# Changing a nanobody against a Cch helix-turn-helix protein

A helix that exposes greasy side chains among serines and a charged arginine poses a mixed chemical problem: a binder must cover the hydrocarbon without leaving polar groups stranded away from water. Here that surface belongs to a Cch helix-turn-helix domain-containing protein from Bacillota, and the binder is a nanobody.

Target sequence: MKDLNLYAKELVDVVNYLMKKNQLVFSRNNKFIYVNTETIKSMLEKRNYDTVDGKLYLWRELEWIECAEDRFNKRIKIDGENMYAVVIKYSSYIILKRLYLE

Starting nanobody: EVQLVESGGGLVQPGRSLTLSCAASGFTVSDYIMGWYRQAPGKQRELVAAIWDSVAYSADSVKGRFTISRDNAKNSIYLQMNSLRPEDTALYYCARFDDESIRRSYIVWGQGTQVTVSS

Backbone model:
């Protein structure tokens, strides 16, 4: 049985780290947090309780992220430019923070 | 005026079920993240379950036993509590998350409803 605490804590820590660095990117309606795919994969490599893909699979399965069919990211458009991003639901971040870290 | 009114608490035996209700007024529940907190004697208030946009979350201590739901027509949320244990004894609060941004948040609380699980 996987320990959901580890997965939730890492999601929250990723967002908090990017917020501290003034590097958060939000959707126009503020419902989603966009994280460049390579950036988040690099960050997820640091904790070895699961593989990067295993972490993203669980986040997708629990609907903590929005993704295109059969992958963990989406093509999004920011300021006229396309990028591939992992799309974290803002509501998931807020709820998970309050469930596991408060 | 914003109000959250909890009901459905009571004294129940271990292993039984109970449903809590929270009627909201002054706002539309589907516009906010809504949740249930509880506070046992001598403990801090803890989030038990939350709901947004039909996706429900629950704390590990109640996962598989408690389910949050929302009825938009009645402007209400519910907490179905199954397989109740004495350690679930607490004052249960309905909560509205007021989260304008990551940096600006607070919680609007109801008055609470008591759940006591005892032989």

Every structure and every effect on binding described here is computed, not measured. Numbering runs sequentially along each chain rather than following an antibody scheme.

In the starting model, all three binding loops (CDR1, CDR2 and CDR3) and part of the framework meet the target helix running from Tyr90 to Tyr100. Changes are always made in the nanobody, and each trial builds on the best design so far.

Trial 1. Methionine goes in place of Ala59, a CDR2 residue that only grazes the target's Leu99. The variant ranks worse than the starting design, which is kept. It cannot be placed on the target with confidence, so no contacts explain why a longer nonpolar side chain does poorly near a leucine.

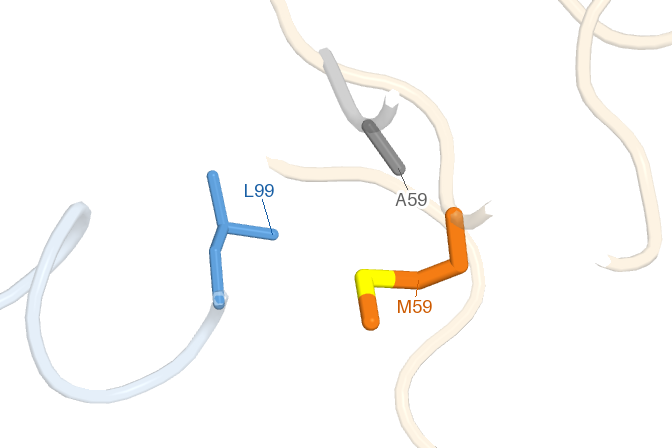
Methionine (orange) in place of Ala59 (gray), with the target's Leu99 in blue. Only one of the repeated predictions is pictured each time, with dashes for its possible hydrogen bonds; some don't hold up in repeat predictions, and the text doesn't count them.

Trial 2. This trial combines valine in place of Ile33, in CDR1, with arginine in place of Tyr57, in CDR2. The isoleucine rests on target Ser91, Ile94 and Ile95; the tyrosine lies against target Trp64, Ser92 and Ile95 and hydrogen-bonds to that serine. The pair is computed to be unfavorable, and no reliable complex emerges. Either a smaller side chain or a new charge could weaken the cover over Ile95.

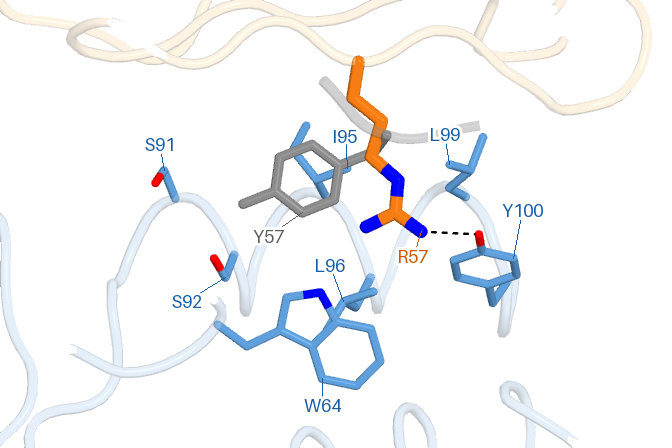
Arginine in place of Tyr57, near target Trp64, Ser92 and Ile95.

Trial 3. Glycine goes in place of both Ala59, at the edge of target Leu99, and Ser105, a CDR3 residue hydrogen-bonded to target Arg98. The modelled interface deteriorates, leaving the nanobody's position uncertain. Glycine has no hydroxyl to offer and loosens the backbone, but the effects of the two changes cannot be separated.

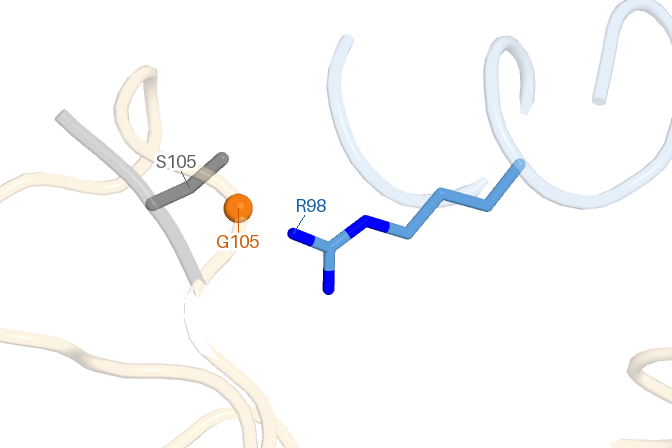
Glycine in place of Ser105 beside target Arg98, laid onto the earlier design's pose.

Trial 4. CDR3 receives glutamine in place of Phe97 and glutamate in place of Ile107. Both original residues press against target Arg98, and the phenylalanine also meets target Ile94. This design is predicted to bind more weakly and has no dependable binding geometry. An acid near arginine may look attractive, but arginine also offers a hydrocarbon stem and a flat face, which may be better served by nonpolar neighbors.

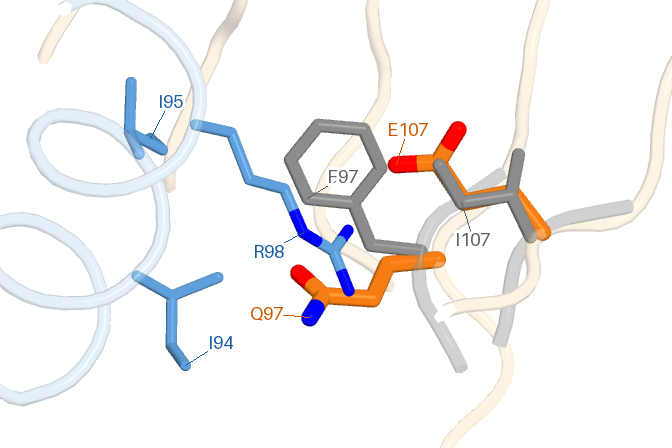
Glutamine in place of Phe97 and glutamate in place of Ile107, overlaid on the earlier pose with target Ile94, Ile95 and Arg98.

Trial 5. Leucine in place of Tyr57 comes with tryptophan in place of Phe97. The tyrosine contacts target Trp64, Ser92 and Ile95, and the phenylalanine covers target Ile94 and Arg98. Together the changes rank worse. No trustworthy contacts are available; the larger ring at 97 might crowd the helix, though this trial does not isolate it.

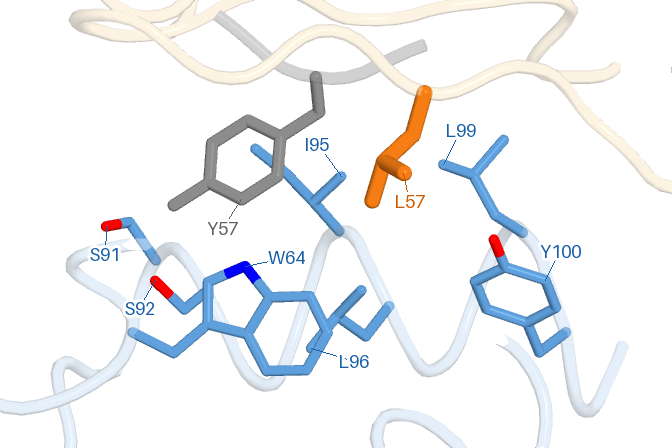
Leucine in place of Tyr57, with target Trp64, Ile95 and Leu96.

Trial 6. Glutamine goes in place of Asp99, which sits in CDR3 against target Ile94 and forms a salt bridge with target Arg98. The change is computed to be unfavorable. Although the new complex is uncertain, loss of the charge pair is a plausible contributor, since a neutral amide can hydrogen-bond but cannot form a salt bridge.

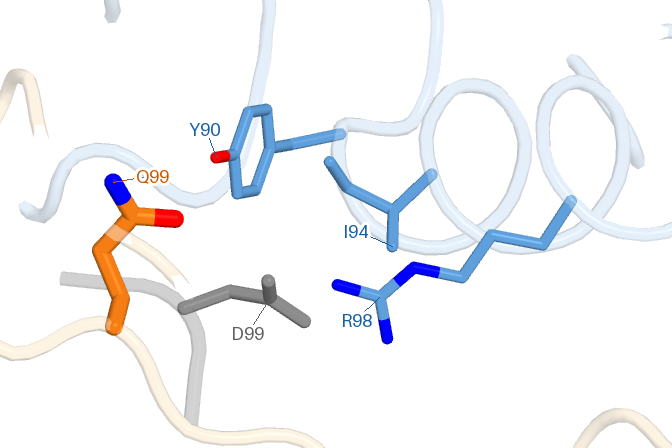
Glutamine in place of Asp99, set on the earlier pose with target Tyr90, Ile94 and Arg98.

Trial 7. The change is alanine in place of Ile102. This CDR3 isoleucine nestles among target Met19, Phe26, Tyr90 and Tyr93 and has a backbone hydrogen bond with Tyr90. Predicted binding weakens, and the nanobody finds no convincing position. A lone methyl group probably fills too little of this hydrophobic patch.

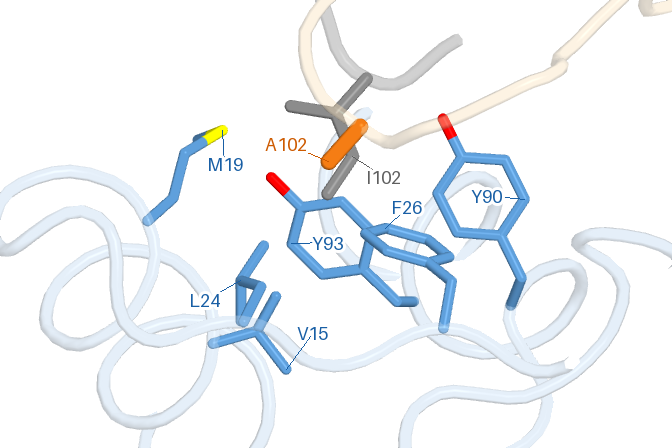
Alanine in place of Ile102, among target Met19, Phe26, Tyr90 and Tyr93.

Trial 8. CDR2 takes phenylalanine in place of Tyr57 and threonine in place of Ser58. The tyrosine hydrogen-bonds to target Ser92, while the serine merely brushes target Leu99 and Tyr100. The variant ranks worse, with its contacts unresolved. Removing a hydroxyl and adding a methyl are both modest changes, and nothing here shows which matters.

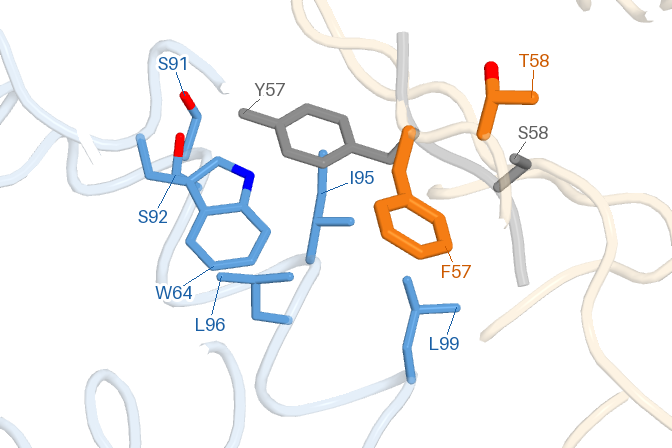
Phenylalanine in place of Tyr57 and threonine in place of Ser58, near target Trp64, Ser92 and Leu99.

Trial 9. Tryptophan goes in place of Tyr57, altering the ring that meets target Trp64, Ser92 and Ile95. The modelled interface deteriorates, and no firm arrangement is predicted. The double ring may be too bulky for the space between the helix and Trp64.

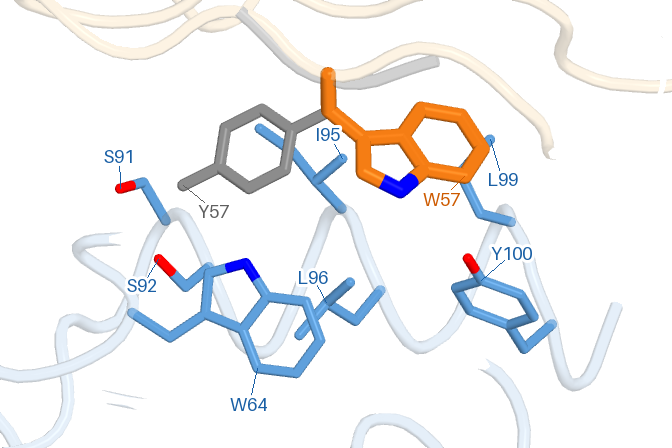
Tryptophan in place of Tyr57, superimposed on the earlier pose with target Trp64, Ser92 and Ile95.

Trial 10. Glutamate in place of Asp99 lengthens the acid that touches target Ile94 and pairs with target Arg98. The design is predicted to bind more weakly and cannot be positioned reliably. Read with trial 6, this suggests that charge alone is insufficient: glutamine and glutamate are both a carbon longer than aspartate, so reach may matter.

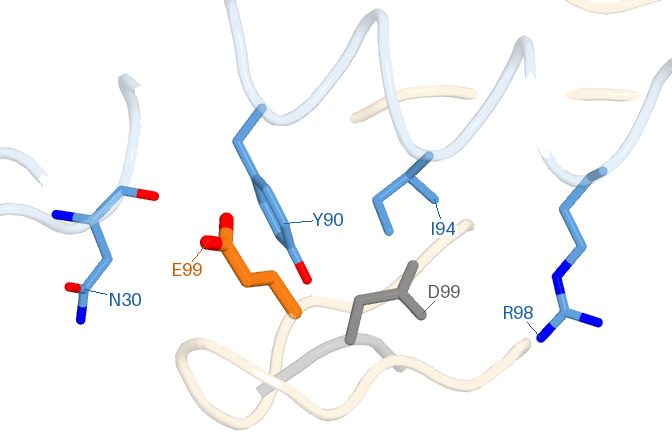
Glutamate in place of Asp99, with target Tyr90, Ile94 and Arg98.

Trial 11. Tyrosine goes in place of Ile33, the CDR1 contact with target Ser91, Ile94 and Ile95. This ranks worse and gives no credible bound structure. Because the isoleucine already lies directly on the helix, a long, rigid ring may have nowhere to go.

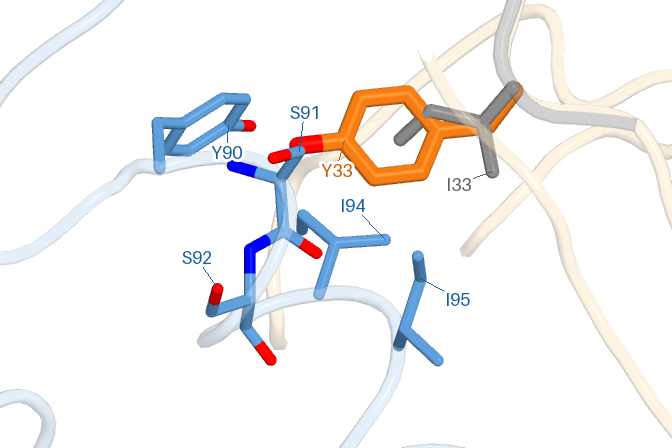
Tyrosine in place of Ile33, laid onto the earlier pose with target Ser91, Ile94 and Ile95.

Trial 12. Glutamate in place of Ser105 accompanies tryptophan in place of Ile107. The serine hydrogen-bonds to target Arg98, and the isoleucine leans on the same residue. The combination is computed to be unfavorable, and its geometry is in doubt. Two larger side chains could overcrowd an arginine that already has an acidic partner in the nanobody's Asp99.

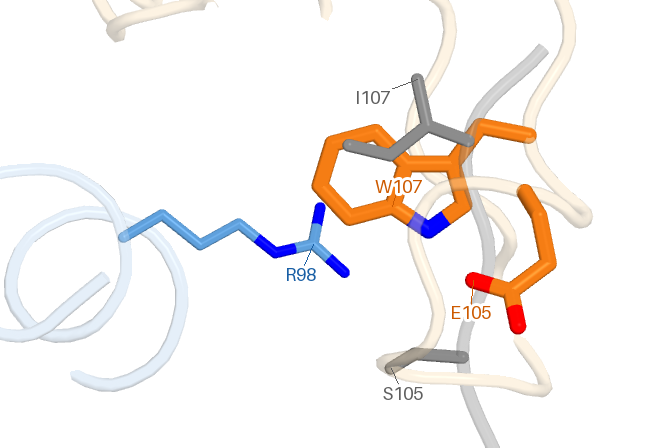
Tryptophan in place of Ile107 and glutamate in place of Ser105, overlaid on the earlier pose with target Arg98.

Trial 13. Arginine in place of Tyr57 is now tried alone, at the contact with target Trp64, Ser92 and Ile95. It ranks worse, again without a well-defined complex. The change at 33 in trial 2 is therefore not needed for a setback, and a charged group probably suits these largely nonpolar surroundings poorly.

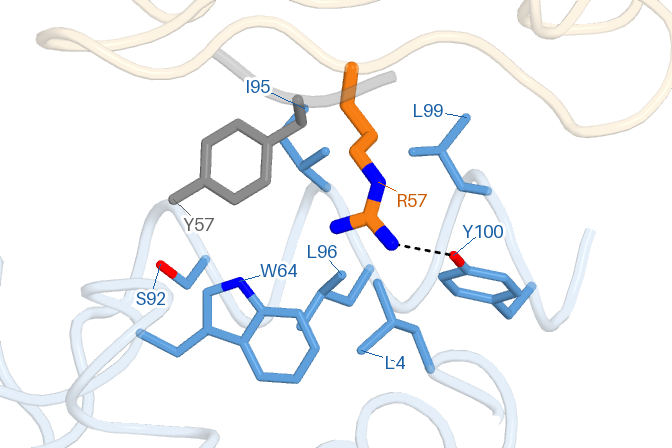
Arginine in place of Tyr57, with target Trp64, Ile95 and Leu96.

Trial 14. Leucine goes in place of Ile33, exchanging one isomer for another over target Ser91, Ile94 and Ile95. Weaker binding is predicted, with no reliable contacts to inspect. Leucine matches isoleucine in size and greasiness but branches farther from the backbone, so shape seems to count here.

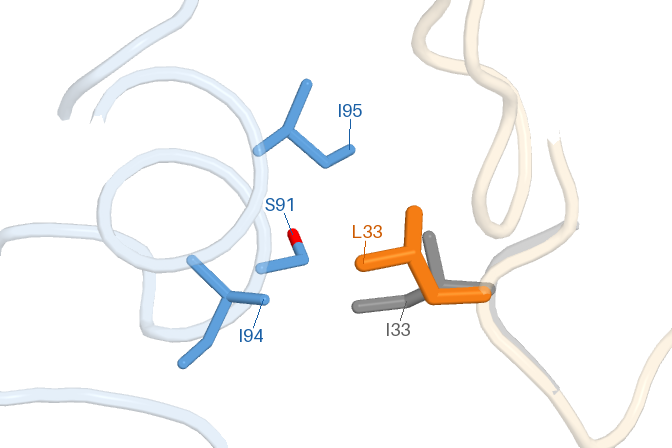
Leucine in place of Ile33, set on the earlier pose with target Ser91, Ile94 and Ile95.

Trial 15. Methionine goes in place of Ile102, which contacts target Met19, Phe26, Tyr90 and Tyr93. The modelled interface deteriorates and the placement is uncertain, so the starting nanobody is still the best design so far. Since neither alanine nor flexible methionine substitutes, isoleucine's branched bulk may help to fit the patch or to shape the loop.

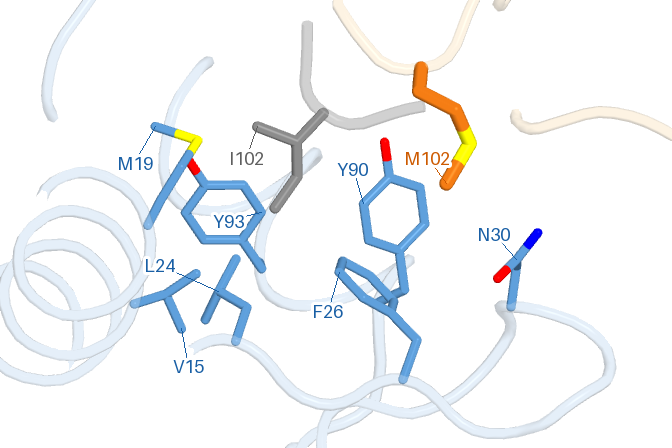
Methionine in place of Ile102, superimposed on the earlier pose with target Met19, Phe26, Tyr90 and Tyr93.

Trial 16. CDR2 receives aspartate in place of Trp52 and leucine in place of Tyr57. The tryptophan rests on target Ser91; the tyrosine touches target Trp64 and Ile95 and hydrogen-bonds to Ser92. The pair ranks better, and both changes are carried forward. Asp52 now hydrogen-bonds to target Ser91, as does the nanobody's Ser54, while Leu57 lies against target Ile95 and Leu96. In CDR3, Ser101 and Ile102 lose their backbone hydrogen bonds with target Tyr90. Giving the serine polar partners and the aliphatic patch an aliphatic one plausibly outweighs that loss. Leucine at 57 also appears in the unfavorable pair of trial 5, and neither change is tested alone, so the credit stays with the combination.

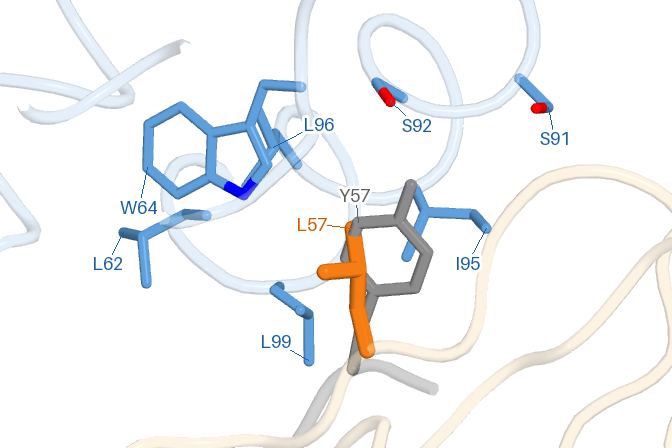
Leucine in place of Tyr57, near target Trp64, Ser92, Ile95 and Leu96.

Trial 17. Isoleucine goes in place of Val55, a CDR2 residue in only glancing contact with target Glu63, Lys89, Ser91, Ser92 and Ile95. The modelled interface improves, making this the best design so far. Ile55 reaches the target's Trp64. The extra carbon probably closes a small gap beside that ring while preserving valine's branching next to the backbone.

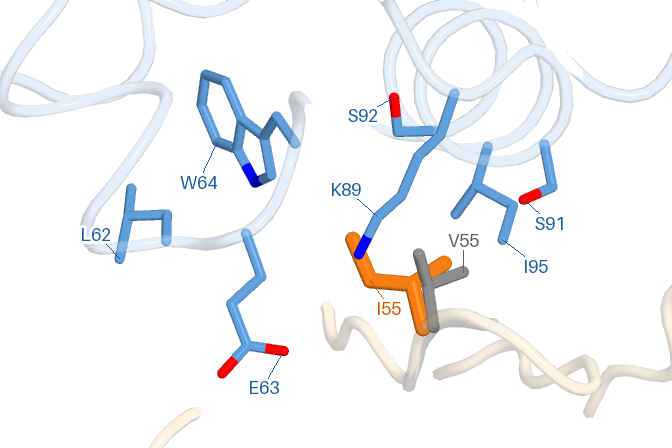
Isoleucine in place of Val55, with target Glu63, Trp64, Lys89 and Ser92.

Trial 18. Tyrosine goes in place of Ser54 in CDR2. The serine touches target Lys89, shares a backbone hydrogen bond with it, and also hydrogen-bonds to target Ser91. The variant is predicted to bind far more tightly and becomes the best design so far. Tyr54 keeps the backbone bond, gives up the bond to Ser91, and lies against target Lys31 and Phe32. Nearby, the nanobody's Ile55 settles onto target Ser91 and Ser92, and its Leu57 gains contact with target Trp64. An aromatic ring suits both a lysine's hydrocarbon stem and a phenylalanine, so the large gain likely reflects this added surface together with a closer fit of the loop.

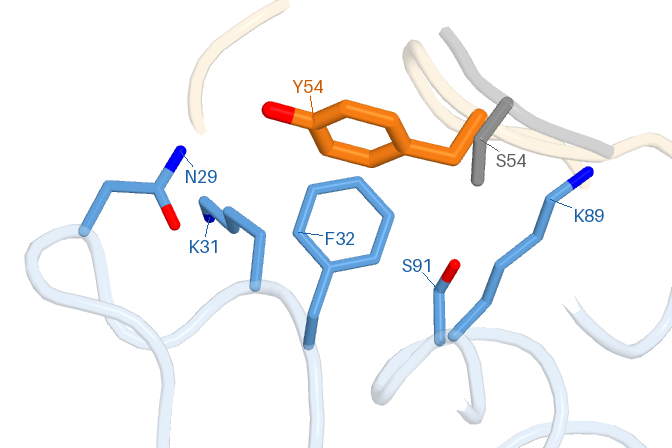
Tyrosine in place of Ser54, with target Lys31, Phe32, Lys89 and Ser91.

Trial 19. Glycine goes in place of Asp52, removing a side chain that hydrogen-bonds to target Ser91. The change is computed to be unfavorable and is not kept. Gly52 only skims target Ser91 and Ile95. The nanobody's Asp53 gains contact and a salt bridge with target Lys31, plus a backbone hydrogen bond with Ser91, but its Ile55 loses touch with target Trp64. The loop appears to rearrange, and the new polar contacts seem not to repay what is lost.

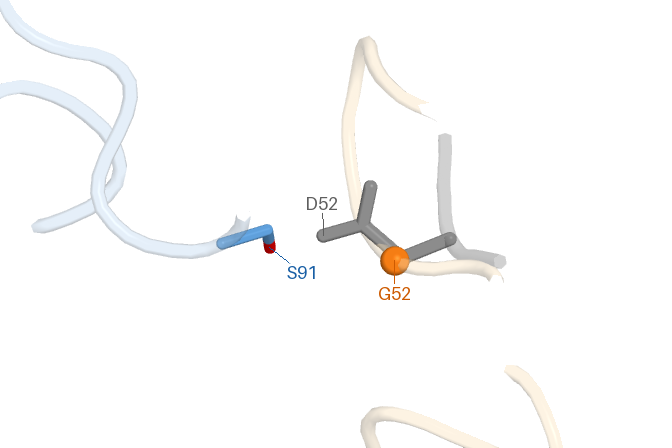
Glycine in place of Asp52, beside target Ser91.

The best design overall comes from trial 18. It carries aspartate in place of Trp52, tyrosine in place of Ser54, isoleucine in place of Val55 and leucine in place of Tyr57, all in CDR2. It ranks far better than the start, and its interface is predicted with confidence.

Final nanobody: EVQLVESGGGLVQPGRSLTLSCAASGFTVSDYIMGWYRQAPGKQRELVAAIDDYIALSADSVKGRFTISRDNAKNSIYLQMNSLRPEDTALYYCARFDDESIRRSYIVWGQGTQVTVSS

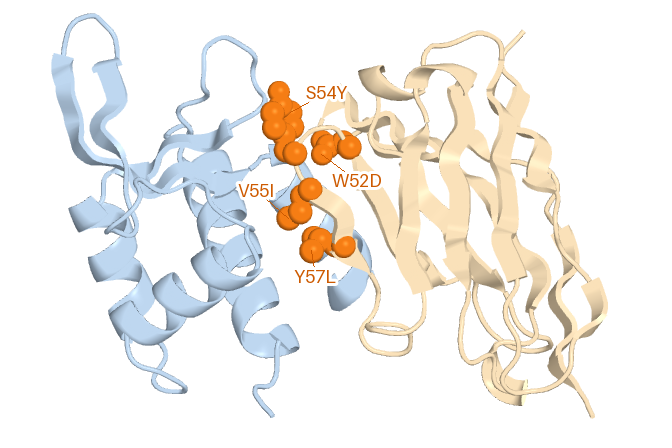
The whole final complex, with the target pale blue, the nanobody pale orange and the side chains that differ from the start as orange spheres.

Against this target, the predictions favor a CDR2 that matches the helix and reaches beyond it. That means an aromatic side chain at 54 for target Lys31 and Phe32, and isoleucine at 55 for target Trp64. They also favor, as a pair, a short hydrogen-bonding side chain at 52 for target Ser91 and leucine at 57 for target Trp64, Ile95 and Leu96.

Elsewhere, they favor keeping the starting residues. The nanobody's Ile33 covers target Ser91, Ile94 and Ile95, and its Ile102 meets target Met19. Target Arg98 receives nonpolar cover from the nanobody's Phe97 and Ile107, a salt bridge from its Asp99 and a hydrogen bond from its Ser105, although only Asp99 among these is tested alone. The nanobody's Leu47, Ala50 and Asp60 also touch the helix but are never varied.

The changes to avoid, judged on the starting design, are arginine or tryptophan at 57, methionine at 59, a longer side chain at 99, and replacements for the isoleucines at 33 and 102, even similar ones. Those variants give uncertain structures, so their rankings are firmer than the explanations for them. In the improved loop, the predictions also favor keeping aspartate at 52 over glycine, even though glycine allows a new salt bridge next door.